Designing a nanobody against a helical face of TerB

The site on TerB, a tellurium resistance protein from Pseudomonas, posed a mixed chemical problem. Its helices displayed leucine, isoleucine and alanine among charged and polar side chains, so a binder had to cover greasy surface without stranding the polar groups beside it. Every structure and binding effect described here came from calculation rather than experiment.

The target sequence: MVSETSELLVTLDKLILSLKCTGKTGPAEFFAKKSIELQAGGTADAALQGLSTCIAIAQYGDFTFSEERLLEAVVEAAIRGRN

The starting nanobody: QVQLQESGGGLVQPGGSLRLSCAASGSFVNFLSNGWYRQAPGKQRELVAAILRYGYTFYADSVKGRFTISRDNAKNTVYLQMNSLKPEDTAVYYCTAYDVDTGRLYWGQGTQVTVSS

The two are predicted to dock like this:
Amino acid sequence: MVSETSELLVTLDKLILSLKCTGKTGPAEFFAKKSIELQAGGTADAALQGLSTCIAIAQYGDFTFSEERLLEAVVEAAIRGRN
Amino acid sequence: QVQLQESGGGLVQPGGSLRLSCAASGSFVNFLSNGWYRQAPGKQRELVAAILRYGYTFYADSVKGRFTISRDNAKNTVYLQMNSLKPEDTAVYYCTAYDVDTGRLYWGQGTQVTVSS
């Protein structure tokens, strides 16, 4: 129950770490900001909205296969969280 | 249960420095993030800095290059080093910790920072 939001946040954490390690600082900052907004309940809905529509970032960010899988998991979880 | 206590606030002149500390009671190593927010009179609360579990740091544009967040996991303590302070940094500063196991963001009581001549 609590773990659904925590699972999204843990997945985001992994994505942010990989993006930082592969030099994708712009995308890393975007996702870090969304992670922080999700953690602060008053801004969580806006963060879920932004995450649910962000798949195009991968096209311009040159994401690795691992990063693309993580992003897909983030987007899917964000769509589910909006319902 | 997590309790957070800030210290290190006070009155300082413009250009000065302060170091805020935030001690967590309880043996939590499962914080997803630690952070600092601030709220000035008549303004909404804003994120100042955060440090994520793997060490990624995030700063508001207004404090980049002047503030540094750090964490000492052995002491369960998070720090905010504030350099080159400006009057617009005047606010109550709150530390936070997000506990993965409870899914809750915990807040300290706040410490006043006043930057004035």
């Amino acid at each position: 129950m609590v773990s659904e939001t925590s699972e999204l946040l843990v997945t985001l954490d992994k994505l942010i770490l990989s993006l930082k390690c592969t030099g994708k600082t712009g995308p890393a900052e975007f996702f870090a900001k969304k992670s922080i907004e999700l953690q602060a309940g008053g801004t969580a809905d806006a963060a879920l909205q932004g995450l649910s529509t962000c798949i195009a970032i991968a096209q311009y960010g040159d994401f690795t296969f691992s990063e693309e899988r993580l992003l897909e998991a983030v987007v899917e979880a964000a769509i589910r969280g909006r319902n | 249960q997590v309790q957070l206590q800030e210290s290190g606030g006070g009155l300082v002149q413009p250009g000065g420095s302060l170091r805020l500390s935030c001690a967590a009671s309880g043996s939590f190593v499962n914080f997803l993030s630690n952070g600092w927010y601030r709220q000035a009179p008549g303004k909404q609360r804003e994120l100042v800095a955060a440090i994520l579990r793997y060490g990624y740091t995030f700063y508001a544009d207004s404090v980049k290059g002047r503030f540094t967040i750090s964490r000492d996991n052995a002491k369960n303590t998070v720090y905010l080093q504030m350099n080159s302070l400006k009057p617009e940094d005047t606010a109550v500063y709150y530390c936070t910790a997000y506990d993965v196991d409870t899914g809750r963001l915990y807040w300290g009581q706040g410490t006043q920072v006043t930057v004035s001549s």

Residues are numbered sequentially along each chain, not by an antibody scheme. All changes were in the nanobody, and each variant was compared with the parent sequence, the best design up to that point.

1. The first variant changed Y to L at position 56, in CDR2. The tyrosine had touched target I16, K20, A28 and A32 and hydrogen-bonded to the E29 backbone. Predicted affinity was about the same, and the parent sequence stayed. Leucine reached only A28, but binder L52 gained contact with target A32 and binder Y54 a hydrogen bond to target D13. These may have offset the losses here and elsewhere.

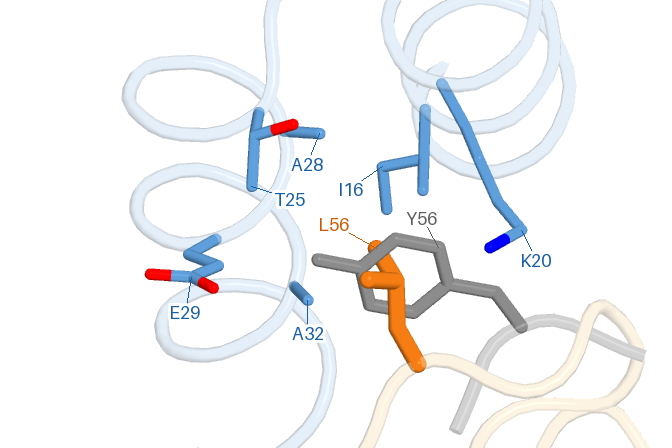
Y to L at position 56, with the old side chain gray, the new one orange, and target I16, K20, A28, E29 and A32 blue. Only one of the repeated predictions is pictured each time, with dashes for its possible hydrogen bonds; the description keeps to bonds found in a majority of the models.

2. Two changes came together: S to T at position 33 in CDR1, and F to L at position 58 in CDR2. The serine had hydrogen-bonded to target Q39, while the phenylalanine lay against E29, K33 and I36. The modelled interaction got stronger, and both were carried forward. Threonine kept the bond and added packing against Q39; leucine settled against target A32 and K33. Either could have improved the fit.

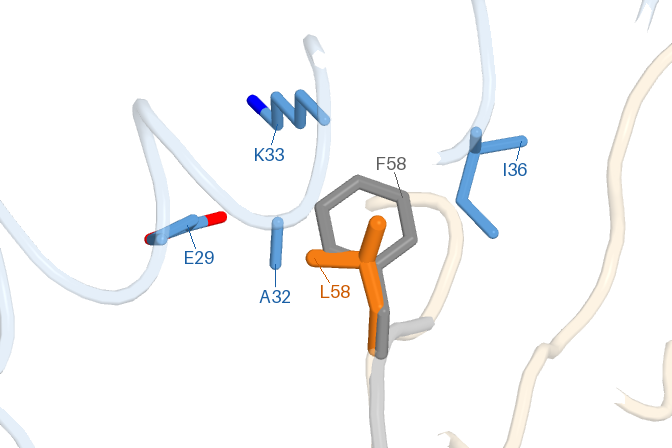
F to L at position 58, with target E29, A32, K33 and I36.

3. In CDR3, Y became M at position 98, replacing a ring that rested on target L9 and Q39. This variant scored far below the parent sequence and was dropped. No reliable binding pose emerged, suggesting that a flexible chain substituted poorly for the broad ring.

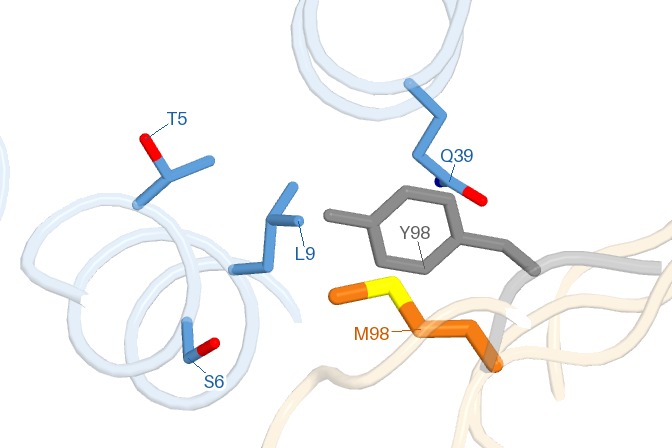
Y to M at position 98, with target T5, S6, L9 and Q39.

4. Next was F to T at position 28, a CDR1 residue with no consistent target contact. The computed interaction was essentially unchanged, and the parent sequence stood. Threonine also stayed clear of the target, which probably explained the indifference.

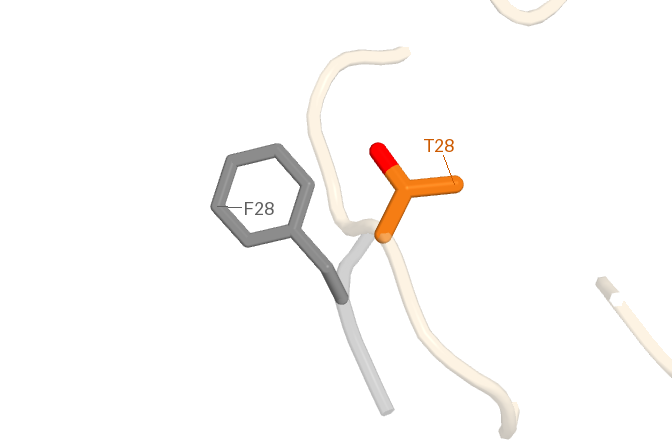
F to T at position 28, with no target residue near enough to draw.

5. CDR2 then received L to F at position 52, where leucine only grazed target D13, I16 and I36. The change was predicted to stabilize the complex and joined the parent sequence. Phenylalanine lay against target I16, A32, S35 and I36, apparently filling a largely nonpolar space that leucine had left loose.

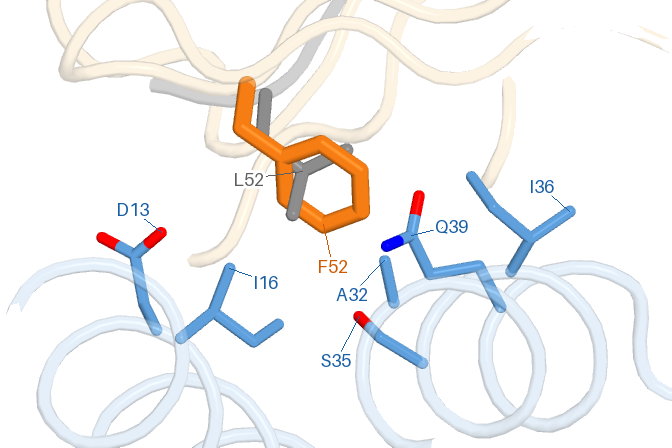
L to F at position 52, with target I16, A32, S35 and I36.

6. This variant combined L to D at position 58 with Y to T at position 98. The leucine by now touched target E29, A32 and K33, and the tyrosine L9 and Q39. Predicted affinity was far lower, so neither was kept. The complex had no dependable pose. A carboxylate near target E29 and the loss of the ring were both plausible causes.

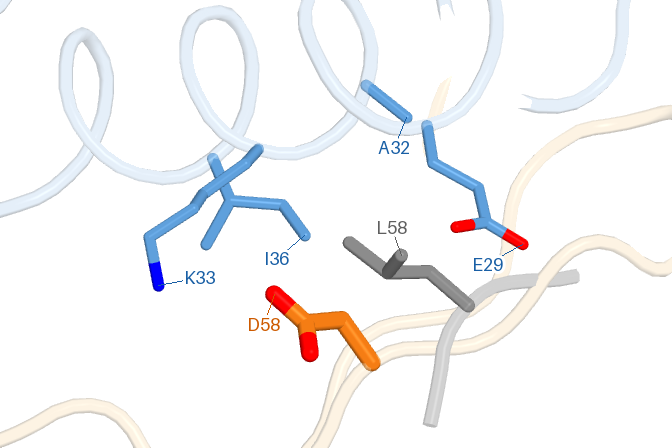
L to D at position 58, with target E29, A32, K33 and I36.

7. Changing F to Y at position 52 added a hydroxyl to the ring lying against target I16, A32, S35 and I36. The modelled interaction got weaker, and phenylalanine stayed. Tyrosine preserved those contacts and even hydrogen-bonded to the target's A32 backbone, so contacts alone did not explain the loss. Perhaps stripping water from the hydroxyl cost more than the bond repaid.

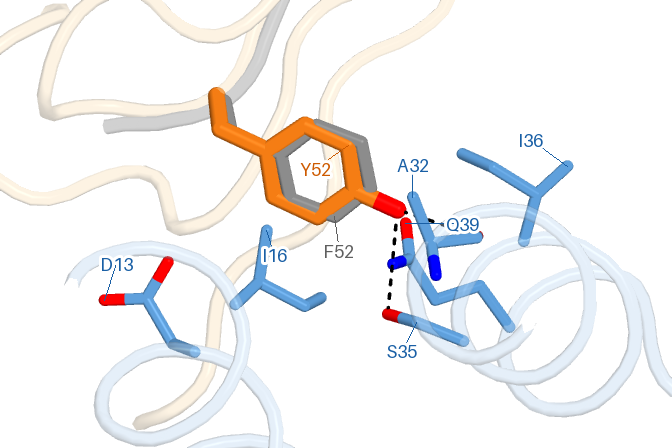
F to Y at position 52, with target I16, A32, S35 and I36.

8. Here Y to K at position 56 accompanied Y to M at position 98. The first tyrosine had spanned target I16, K20, A28, E29 and A32, and the second L9 and Q39. The pair was computed to be strongly unfavorable and was discarded. No trustworthy pose was found. Lysine might have been repelled by target K20, but the methionine change had been enough to do such damage in variant 3.

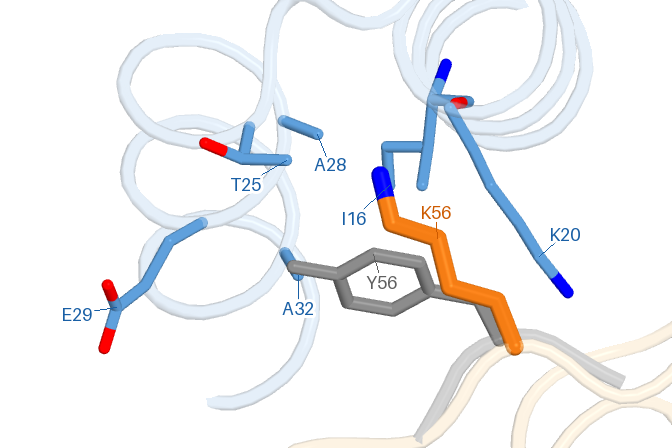
Y to K at position 56, overlaid on the earlier design's pose, with target I16, K20, A28, E29 and A32.

9. Back in CDR1, L to N at position 32 replaced a side chain touching target L9 and D13. The variant scored level with the parent sequence, which was retained. Asparagine made no lasting contact, implying that the leucine's packing contributed little.

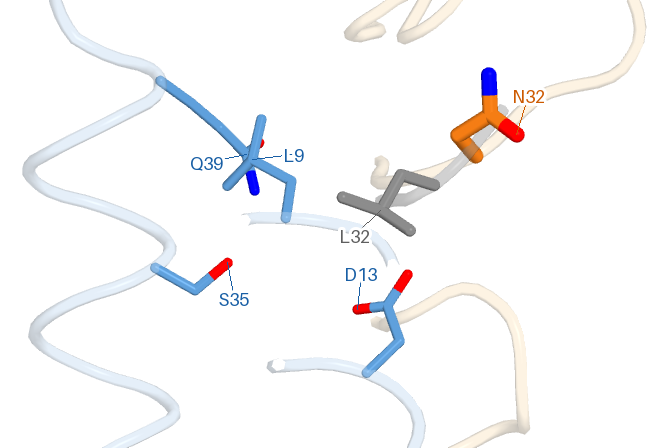
L to N at position 32, with target L9, D13, S35 and Q39.

10. The next change was Y to N at position 54, where the CDR2 ring leaned on target D13 and L17. Predicted affinity was higher, and this became the parent sequence. Asparagine still touched both residues and hydrogen-bonded to the side chain and backbone of D13. A compact amide seemed to suit that acidic spot better than a large ring.

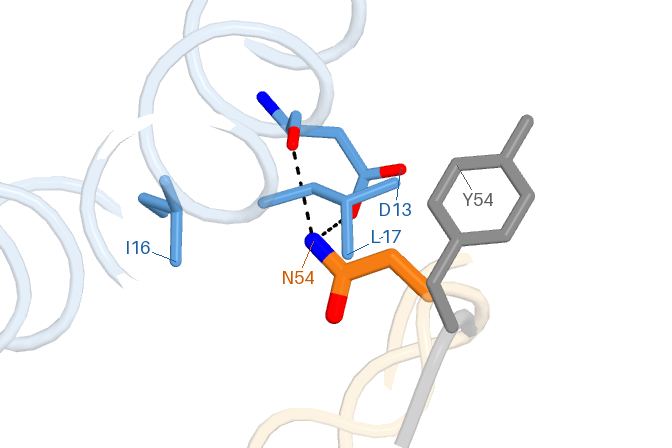
Y to N at position 54, with target D13, I16 and L17.

11. F to Y at position 52 was paired with N to M at position 54. The phenylalanine had contacted target A32, S35 and I36, while the asparagine bonded to D13 and touched L17. Together the changes were predicted to destabilize the complex, and both were set aside. Tyrosine again bonded to the target's A32 backbone; methionine touched D13, I16 and L17 without hydrogen bonds. Losing those bonds may have hurt, though tyrosine alone had already been unfavorable.

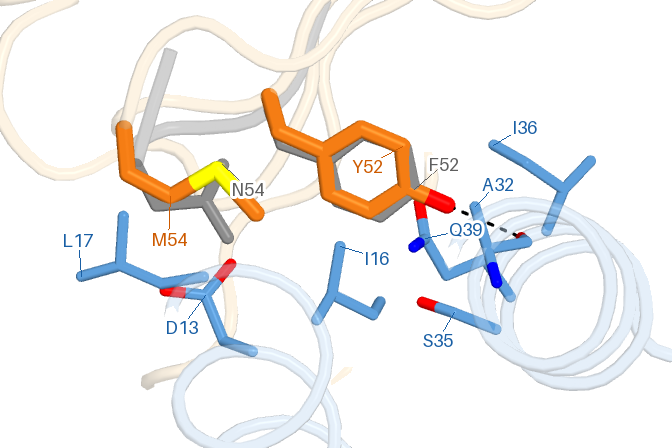
F to Y at position 52 and N to M at position 54, with target D13, I16, L17, A32, S35 and I36.

12. In CDR3, L to R at position 105 altered a residue that just brushed target Q39 and A40. The modelled interaction held steady, and leucine remained. Arginine was equally peripheral, which probably made its charge harmless. Elsewhere, the backbone of binder G55 gained a hydrogen bond to target K20, while binder L47 lost contact with target I36.

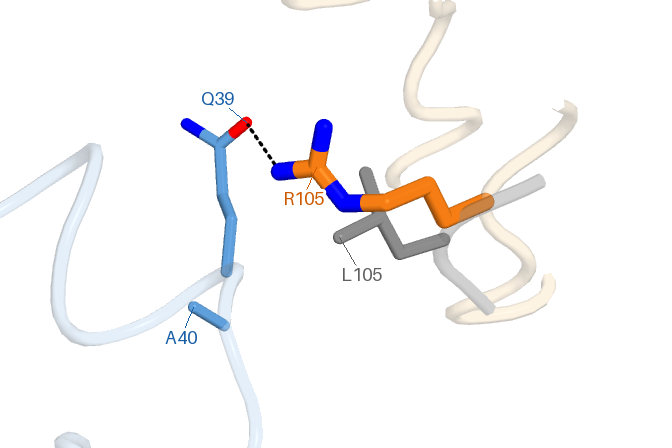
L to R at position 105, with target Q39 and A40.

13. Y to M at position 98 returned in the current parent sequence, where tyrosine still touched target L9 and Q39. It scored below the parent and was not adopted. This time a pose was retained, with methionine reaching Q39 but not L9, pointing to the leucine contact as part of the ring's value.

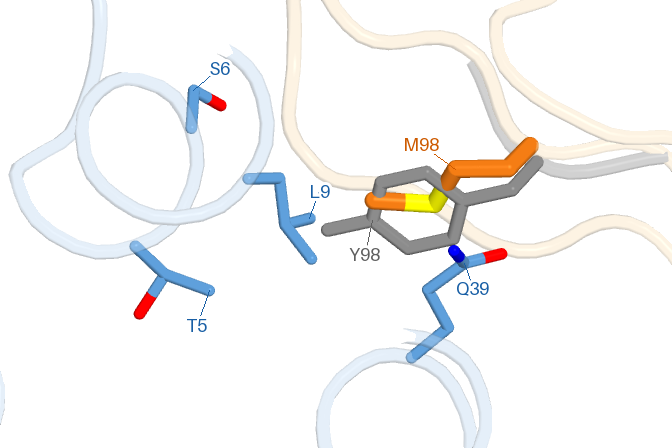
Y to M at position 98, with target T5, S6, L9 and Q39.

14. Y to A at position 98 cut the same side chain, between target L9 and Q39, down to a methyl group. The modelled interaction got much weaker, and tyrosine stayed. Alanine touched only Q39, and binder V100 lost its packing against target S6. Binder D61 no longer sat near the like charge of target E29, but any relief was apparently outweighed by the missing bulk.

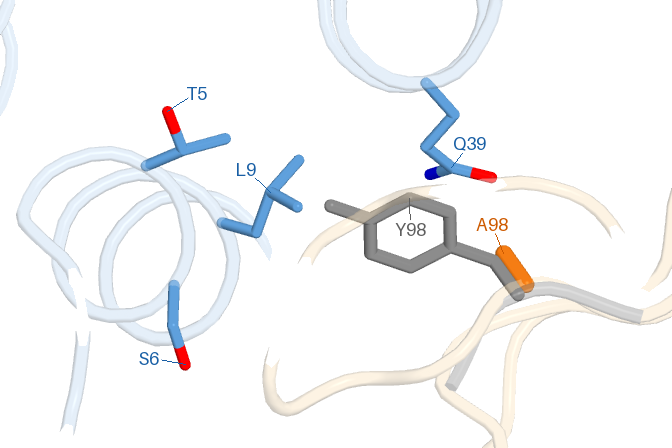
Y to A at position 98, with target T5, S6, L9 and Q39.

15. T to L at position 57, in CDR2, came with L to R at position 105. The threonine had no regular target contact, and the leucine skimmed target Q39 and A40. Predicted affinity hardly moved, leaving the parent sequence in place. Neither new side chain engaged the target further. Binder A50 lost contact with target I36, and binder L58 with target E29, at no evident cost.

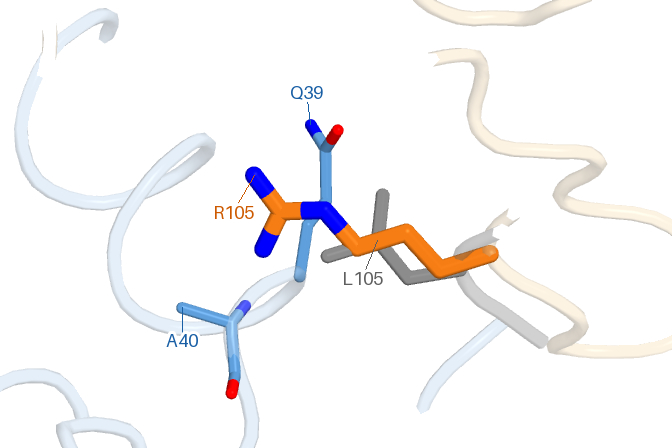
L to R at position 105, with target Q39 and A40.

16. This variant made Y to R at position 56 and L to I at position 58. The tyrosine had covered target I16, K20, A28 and A32 and bonded to the E29 backbone; the leucine touched E29, A32 and K33. The combination was predicted to destabilize the complex severely and was dropped. No convincing pose remained. Positive charge near target K20 or altered branching at position 58 could have been responsible.

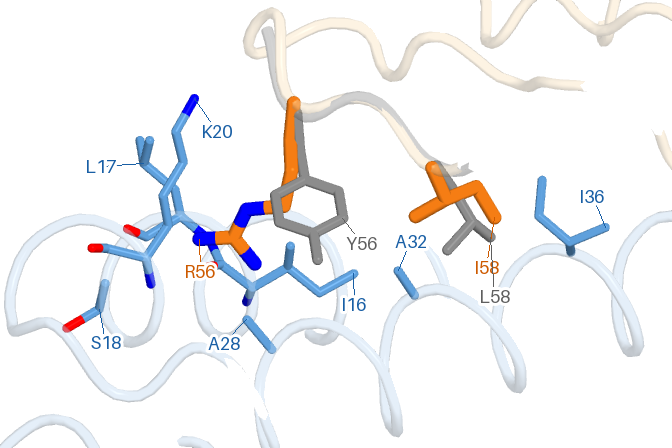
Y to R at position 56 and L to I at position 58, overlaid on the earlier design's pose, with target I16, K20, A28, A32 and I36.

The best design was variant 10, which carried T33, F52, N54 and L58. It scored far above the starting nanobody, and its interface was predicted with confidence.

The final sequence: QVQLQESGGGLVQPGGSLRLSCAASGSFVNFLTNGWYRQAPGKQRELVAAIFRNGYTLYADSVKGRFTISRDNAKNTVYLQMNSLKPEDTAVYYCTAYDVDTGRLYWGQGTQVTVSS

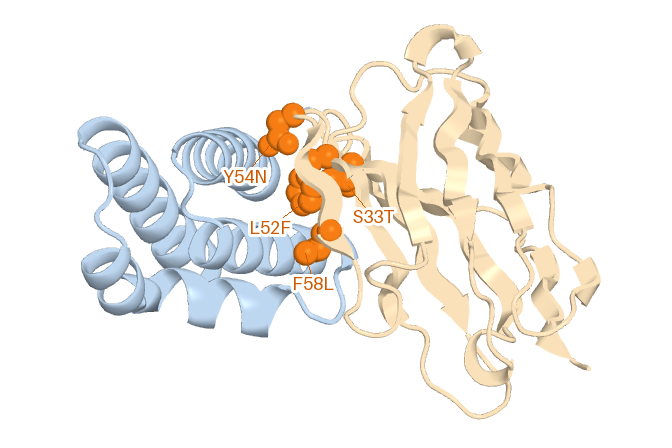
The final complex, with the target pale blue, the binder pale orange, and side chains differing from the start as orange spheres.

For this target, the predictions favored a tyrosine at binder position 98 spanning target L9 and Q39, a phenylalanine at 52 over target A32, S35 and I36, and a small amide at 54 hydrogen-bonding to target D13. They favored threonine at 33 and leucine at 58 as a pair. Binder Y56 made broad contacts, although leucine was tolerated there, and framework K64 supplied a salt bridge to target E29. Binder positions 28, 32, 57 and 105 accepted the changes tried. The predictions argued against removing the ring at 98 or adding a hydroxyl at 52, and more tentatively against positive charge at 56 or negative charge at 58, which were tested only alongside other changes.